The target is sulfurtransferase complex subunit TusB from Archaea; the binder is a nanobody, and each chain is numbered sequentially from its first residue.

Target sequence: MKTILFLNKLDPQAISLAEALREKGEEVDAVLIQDAVYLALRGGRYSADVERAVENGVRFYLLENDVEKRGIRHKLTADPELVDYDALVELLLREDRRVLNL

Parent nanobody at the outset: QVQLVETGGGLVQAGGSLRLSCAASGSNFIILVVGWFRQAPGKEREFVATILEVGGKTYYADSVKGRFTISRDNGKNMVYLQMHSLKPEDTAIYYCAALIQLLGQSPEAHLYWGQGTQVTVSS

Modelled complex:
Amino acid sequence: MKTILFLNKLDPQAISLAEALREKGEEVDAVLIQDAVYLALRGGRYSADVERAVENGVRFYLLENDVEKRGIRHKLTADPELVDYDALVELLLREDRRVLNL
Amino acid sequence: QVQLVETGGGLVQAGGSLRLSCAASGSNFIILVVGWFRQAPGKEREFVATILEVGGKTYYADSVKGRFTISRDNGKNMVYLQMHSLKPEDTAIYYCAALIQLLGQSPEAHLYWGQGTQVTVSS
């Protein structure tokens, strides 16, 4: 199973869900927009959780525009992939995966 | 149960205009992304335009930029593709597709496709 977690709010429970899906053997992409990008803030409250999720195979994609607007491009932990708007749409509209809107 | 229905296709002369509509019927859902795709005979389906519900951001294929406009009427669950300066190369079946979450069951969203509407642009 390939699963996208689509987040637009700062919700750390999504990290726990991502890891649970990984334990079940699913491929997991976490796609973060708007304030959800703060989950990956280095030294932030949830940075250790994100780092652990990456070690467990969760892939993080952050909308570049939201990272830039918040001034945190160089303050991200775990080296997430930054995506522009068209790459974001391509990720969400792929037919070979399910999307969970969190 | 959600269904997508396209309307507005037809025959038009090169340089002309058409407006396609995509109606989403049903209840208790939200639309996350809507896109228009097209498929000409003997070709693969190709992306045309999308609109993302969050922020209302739009994106277009290079081949239609400046000629096509996607828009949404949230009050009517309608999405439109306004096409101007049509070319014979735009001839195709146009499909509406949407990523839709059914409310009250799960956070899961699914991709739904309409049946398509034919656009034919004559020289």

No binding has been measured for anything described here: the structures and the effects of every change are computed predictions.

### L111I

In terms of predicted binding, L111I is neither a gain nor a loss relative to the parent, which stays unchanged. Leu111, in CDR3 of the binder, packs against Leu93 and Glu95 of the target. Ile111 keeps both contacts and adds target Arg94. The two side chains are both aliphatic and equal in size, which probably explains why the exchange is neutral.

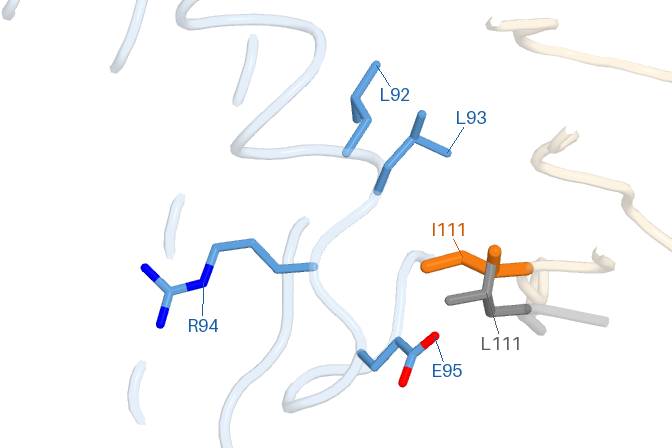
Close-up of L111I, with the old side chain in gray, the new one in orange and target residues Leu92, Leu93, Arg94 and Glu95 in blue. The close-ups each come from a single predicted structure, whose polar contacts are dashed; only those that persist from model to model count as bonds in the text.

### L32F/L111F

The binder with L32F/L111F is predicted to underperform the parent by a wide margin, and neither change is kept. In the parent, Leu32 of CDR1 sits against target Asn101, while Leu111 covers target Leu93 and Glu95. With Phe at both positions, the model cannot place the binder reliably, so there are no new contacts to interpret. The bulk of the aromatic rings may be the problem, but this mutant cannot say at which position.

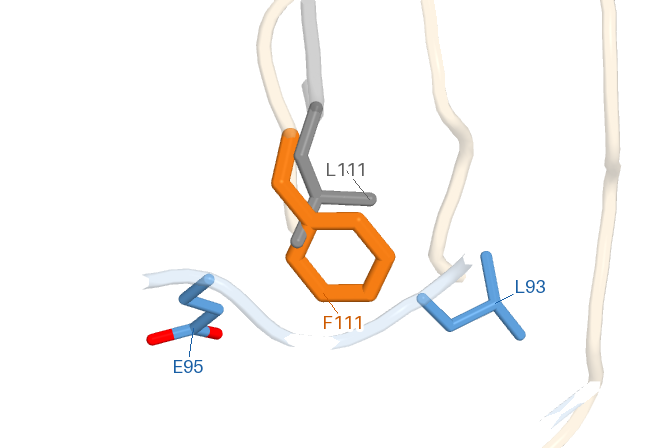
Close-up of L111F, with target residues Leu93 and Glu95.

### G55L

Modeling suggests that, upon G55L, the binder gains affinity for the target, and Leu55 enters the parent. Gly55, in CDR2, has no side chain and makes no lasting contact. Leu55 packs against target Ile33, Gln34, Leu63 and Tyr85. Elsewhere, binder Arg45 forms a salt bridge with target Glu95, Leu52 reaches target Val89 and Val54 reaches target Phe6. The likely reason for the gain is that a greasy side chain now covers a largely nonpolar patch that Gly leaves bare.

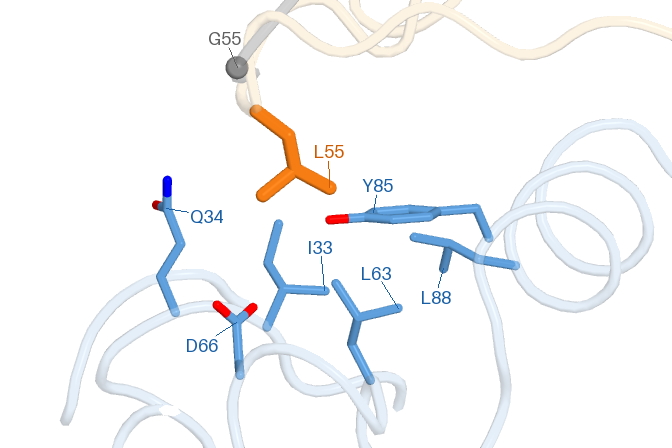
Close-up of G55L, with target residues Ile33, Gln34, Leu63, Asp66, Tyr85 and Leu88.

### A109W

Per the model, binding after A109W, relative to the parent, moves sharply downward, and Ala109 stays. This small CDR3 residue packs on target Val99 and pairs with it through a backbone-to-backbone hydrogen bond. With Trp109 no trustworthy arrangement emerges. Presumably the large side chain does not fit where Ala lies so close to the target strand.

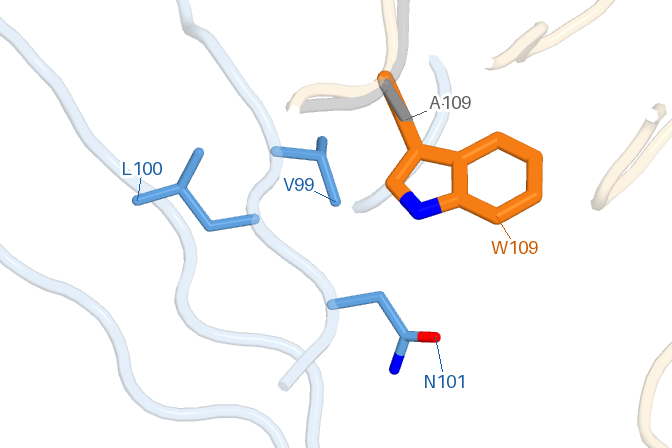
Close-up of A109W, with target residues Val99, Leu100 and Asn101.

### V33L

In terms of predicted binding, V33L is neither a gain nor a loss relative to the parent, which keeps Val33. This CDR1 residue packs on target Leu92 and Leu93. The longer Leu33 holds both and adds target Val89, but binder Leu52 gives up its own contact with Val89. One nonpolar contact seems to replace another, which would fit the level result.

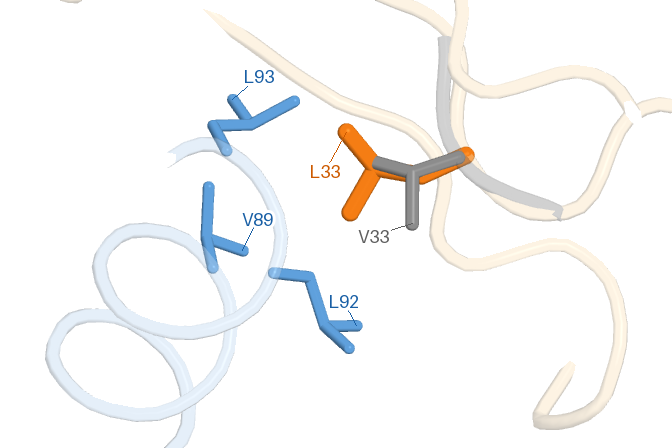
Close-up of V33L, with target residues Val89, Leu92 and Leu93.

### I30V

The binder with I30V is predicted to match the parent, and Ile30 is retained. In CDR1, Ile30 only grazes target Asn101, and the shorter Val30 loses even that. Binder Tyr59 also loses a hydrogen bond to target Asp86, at no visible cost. Position 30 probably contributes little through either of these aliphatic side chains.

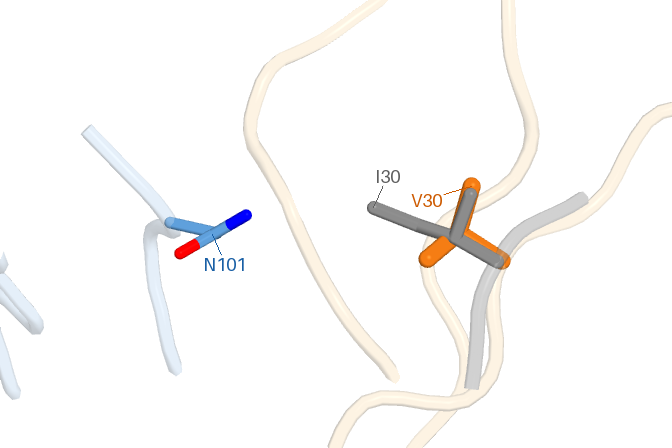
Close-up of I30V, with target residue Asn101.

### L52I/S106G

Modeling suggests that, upon L52I/S106G, the binder gains affinity for the target, and both changes join the parent. Leu52, in CDR2, packs on target Tyr85, Leu88 and Val89; Ile52 keeps only Val89. In CDR3, neither Ser106 nor Gly106 has a steady contact. Binder Val54 also leaves target Ile33, and binder Leu99 leaves target Leu92. The contacts, mostly losses, do not explain the gain, and the two changes are not tested separately.

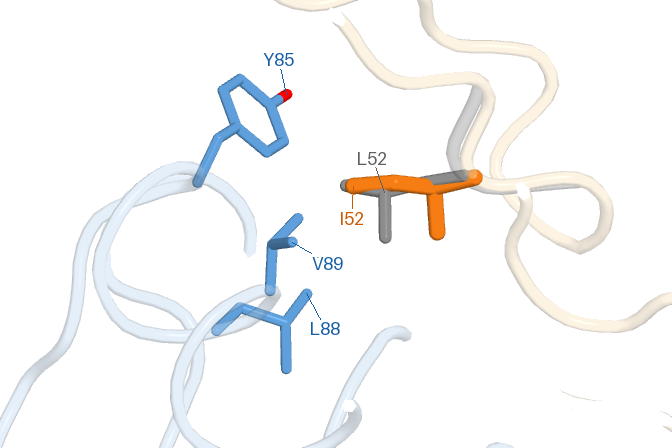
Close-up of L52I, with target residues Tyr85, Leu88 and Val89.

### L99F/A109S

Per the model, binding after L99F/A109S, relative to the parent, moves far downward, and neither change is kept. Leu99 and Ala109 both lie in CDR3 against target Val99, the first by packing and the second by backbone hydrogen bonding. With Phe99 and Ser109 the pose becomes unreliable. An aromatic ring may be too bulky at position 99, but the added hydroxyl at 109 could equally be involved.

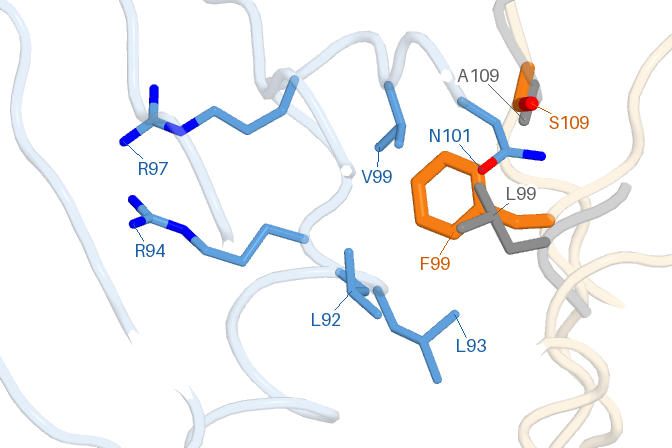
Close-up of L99F/A109S, with target residues Leu92, Leu93, Arg94, Arg97, Val99 and Asn101.

### I30K/K57V

In terms of predicted binding, I30K/K57V is an improvement over the parent, and both changes are carried forward. Lys30 in CDR1 makes only a glancing contact with target Asn101, where Ile30 has none. In CDR2, Val57 packs on target Tyr85 just as Lys57 does. Binder Pro107 loses target Leu102. An uncharged side chain may suit the Tyr85 ring better than Lys, but the pair leaves the credit undivided.

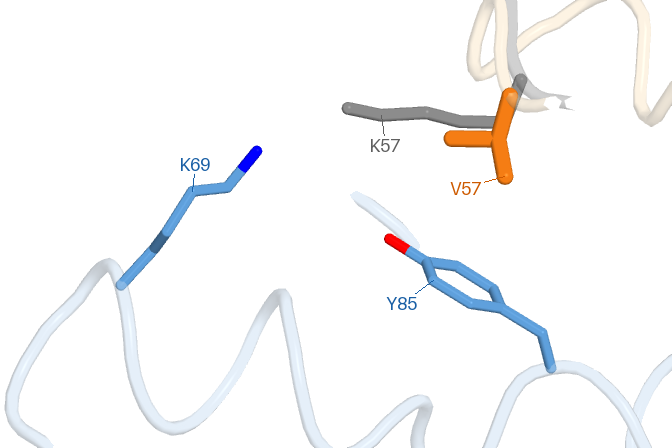
Close-up of K57V, with target residues Lys69 and Tyr85.

### L32N/P107F

The binder with L32N/P107F is predicted to underperform the parent by a wide margin, so Leu32 and Pro107 remain. Leu32 packs on target Asn101, which Asn32 merely skims. In CDR3, Phe107 keeps the backbone hydrogen bond with target Asn101 but exchanges packing on target Leu100 for Asn101 and Leu102. Binder Leu111 gains target Arg94, while Ile52 loses target Tyr85. Replacing nonpolar Leu32 with a polar side chain may weaken the packing, though the share of each change is unknown.

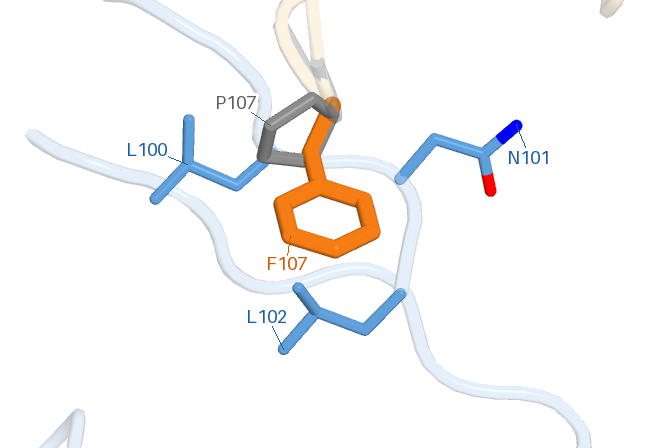
Close-up of P107F, with target residues Leu100, Asn101 and Leu102.

### Q101L

Modeling suggests that, upon Q101L, the binder retains its affinity for the target; the parent keeps Gln101. This CDR3 residue hydrogen-bonds to target Asn101. Leu101 cannot do so through its side chain and makes only slight contact, while binder Pro107 leaves target Leu100. The hydrogen bond therefore appears to add little net binding.

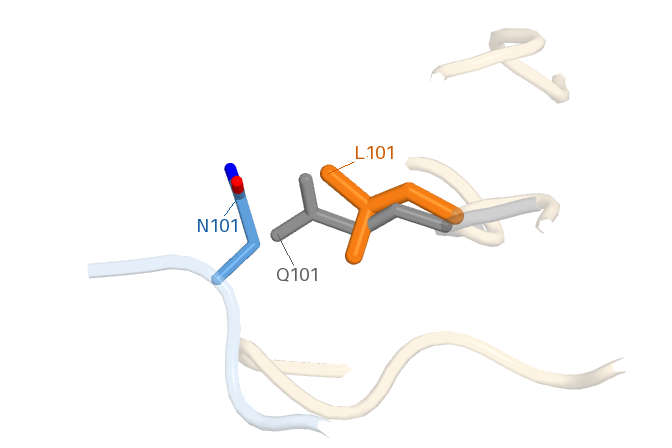
Close-up of Q101L, with target residue Asn101.

### L32F

Per the model, binding after L32F, relative to the parent, moves far downward, and Leu32 stays. Phe32 still packs on target Asn101 and adds target Phe6. Binder Leu99 gains target Leu92 and Leu93, and Pro107 gains Leu102; only the contact of Ile52 with target Tyr85 disappears. The contact list does not account for so large a drop. As a single change, though, it shows that Phe at position 32 is enough to cause one.

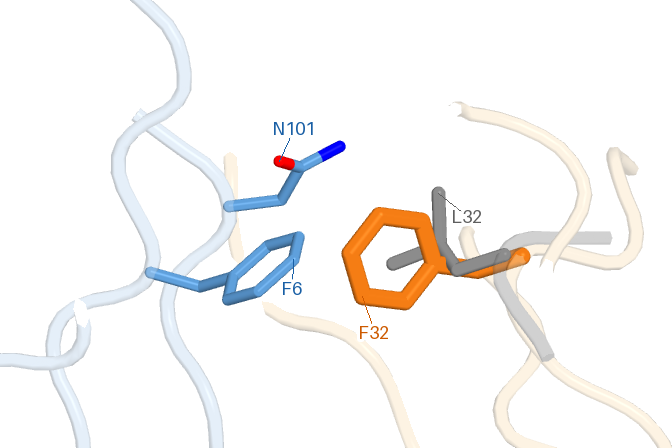
Close-up of L32F, with target residues Phe6 and Asn101.

### I52L/L99Y

In terms of predicted binding, I52L/L99Y is a large step backward from the parent, which keeps Ile52 and Leu99. Leu52 holds target Val89 but drops Tyr85. Tyr99 still packs on target Val99, and its side chain hydrogen-bonds to the backbone of target Leu92 and Arg94. Binder Phe47 gains target Leu93, Tyr59 gains Val89 and Pro107 gains Leu102, while Leu111 loses Leu93. The new polar contacts evidently do not compensate, perhaps because Tyr brings bulk and a hydroxyl to a nonpolar spot.

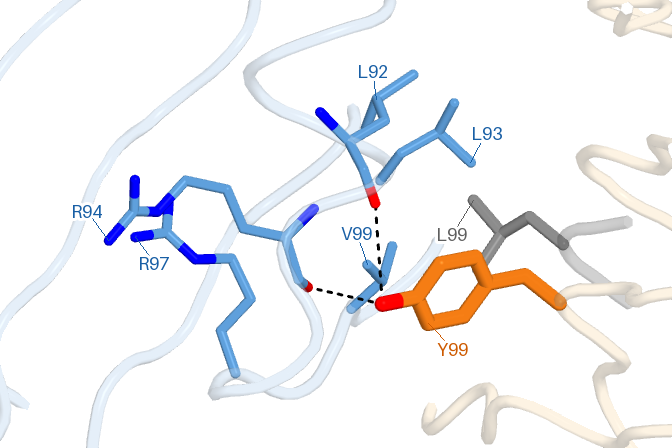
Close-up of L99Y, with target residues Leu92, Leu93, Arg94, Arg97 and Val99.

### L55Y/E108T

The binder with L55Y/E108T is predicted to underperform the parent by a wide margin, and neither change is kept. Tyr55 retains all four target contacts of Leu55, adds Asp66, and hydrogen-bonds to Asp66 and to the backbone of Gln34. In CDR3, Glu108 packs on target Arg98 and Leu100, whereas Thr108 keeps only Leu100. The backbone of binder Val54 also loses its hydrogen bond to target Gln34. Losing a negative charge beside Arg98 may contribute, but the two changes are not separated.

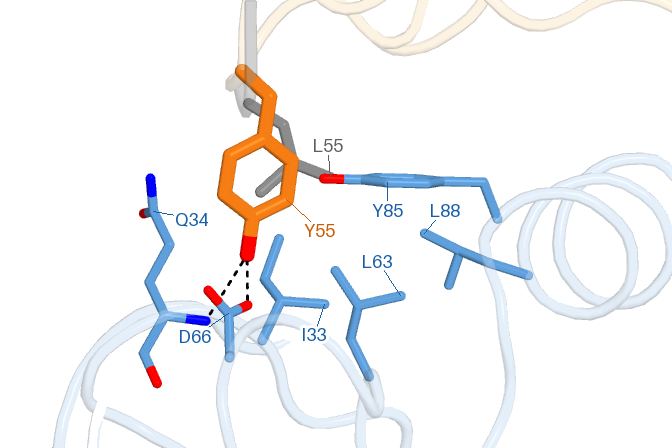
Close-up of L55Y, with target residues Ile33, Gln34, Leu63, Asp66, Tyr85 and Leu88.

### L99P/L111F

Modeling suggests that, upon L99P/L111F, the binder loses much of its affinity for the target; the parent is unchanged. Pro99 only brushes target Leu92, Leu93 and Val99, in place of the firm packing of Leu99 on Val99. Phe111 keeps target Leu93 and Glu95 and adds Arg94. Binder Ile52 loses both Tyr85 and Val89, and Pro107 exchanges Leu100 for Leu102, while Glu108 gains a salt bridge with Arg98. Weaker nonpolar packing at position 99 is a plausible cause, though not an isolated one.

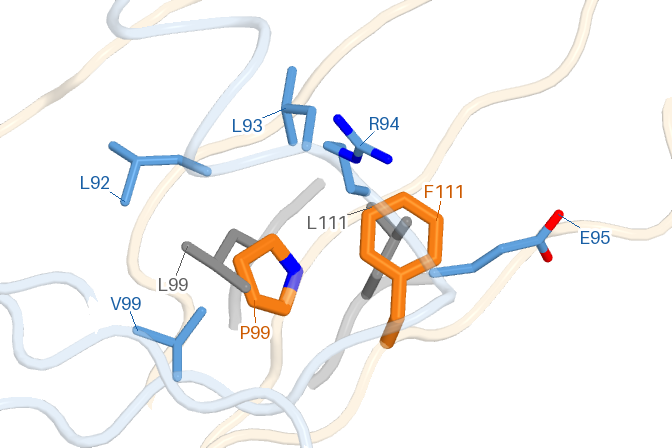
Close-up of L99P/L111F, with target residues Leu92, Leu93, Arg94, Glu95 and Val99.

### T50E

Per the model, binding after T50E, relative to the parent, moves far downward, so Thr50 remains. Thr50, in CDR2, packs on target Val89, and Glu50 does the same. With the contact unchanged, the likely culprit is the negative charge now held against a nonpolar side chain.

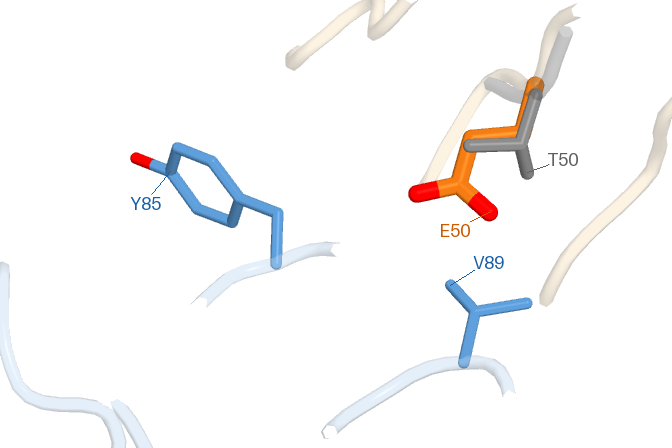
Close-up of T50E, with target residues Tyr85 and Val89.

### T50K/I52Y

In terms of predicted binding, T50K/I52Y is a large step backward from the parent, and both changes are dropped. Thr50 packs on target Val89, and Ile52 on target Tyr85 and Val89. With Lys50 and Tyr52, the model offers no dependable placement. A charge and a bulky ring arrive together beside Val89; either could be responsible.

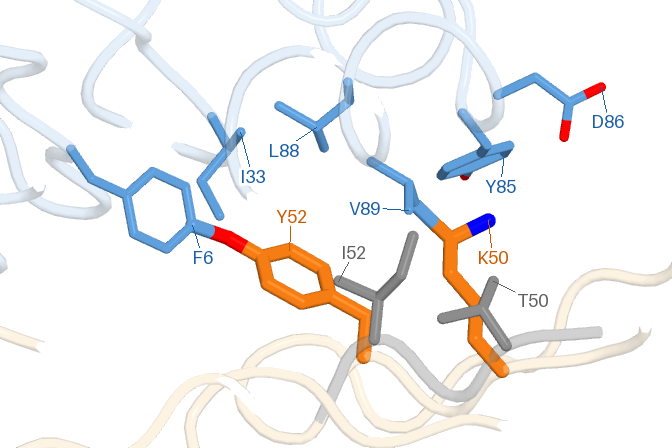
Close-up of T50K/I52Y, with target residues Phe6, Ile33, Tyr85, Asp86, Leu88 and Val89.

### L55I/P107N

The binder with L55I/P107N is predicted to underperform the parent, and neither change is kept. Ile55 holds target Ile33, Gln34 and Tyr85 but loses Leu63. Asn107 keeps the backbone hydrogen bond with target Asn101, adds one from its side chain to the Asn101 backbone, and packs on Asn101 and Leu102 instead of Leu100. Reduced nonpolar contact at both positions may outweigh the extra hydrogen bond.

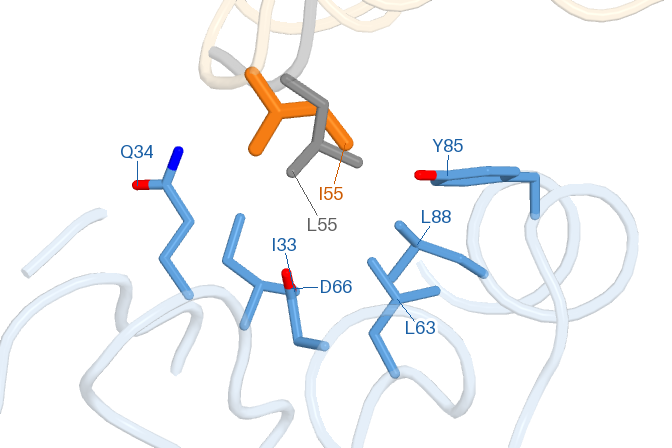
Close-up of L55I, with target residues Ile33, Gln34, Leu63, Asp66, Tyr85 and Leu88.

### What this target wants from a binder

The best predicted design carries G55L, L52I, S106G, I30K and K57V, and is expected to bind far better than the starting nanobody.

Final nanobody: QVQLVETGGGLVQAGGSLRLSCAASGSNFKILVVGWFRQAPGKEREFVATIIEVLGVTYYADSVKGRFTISRDNGKNMVYLQMHSLKPEDTAIYYCAALIQLLGQGPEAHLYWGQGTQVTVSS

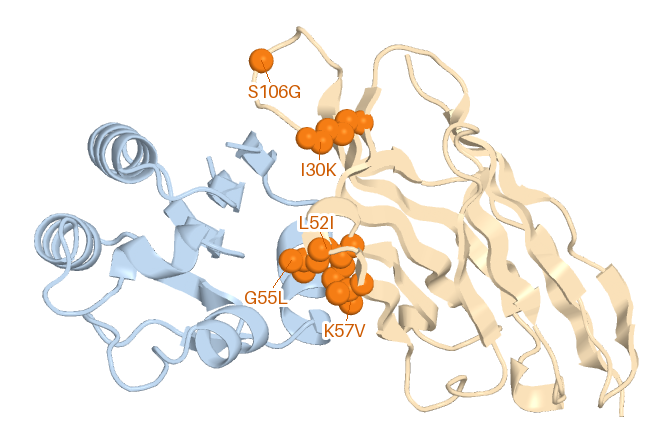
The whole final complex, with the target in pale blue, the binder in pale orange and the side chains that differ from the start as orange spheres.

The predictions favor a nonpolar CDR2 surface against target Ile33, Leu63, Tyr85 and Val89. Leu55 is the clearest gain, since it is tested alone against Gly. Ile52 and Val57 also belong to this surface, but each arrives with a partner change. Thr50 should stay small and uncharged: Glu alone is very costly, and Lys fails in a pair.

In CDR1, position 32 calls for Leu. Phe alone is very costly, and Asn falls with a partner. Positions 30 and 33 are more forgiving of aliphatic exchanges.

In CDR3, Ala109 needs to stay small beside target Val99, as Trp alone shows. Leu99 is best left in place, although Phe, Tyr and Pro there are tested only in pairs. Position 111 accepts Leu or Ile, while Phe appears only in losing pairs. Pro107 and Glu108, which meet target Leu100 and Arg98, are also safer kept, with the same doubt. Gln101 can become Leu without predicted loss.

What to avoid, then, is bulk at positions 32 and 109 and charge at position 50. Nor should added contacts or hydrogen bonds be taken as proof of better binding: several mutants gain them and are still predicted to bind worse.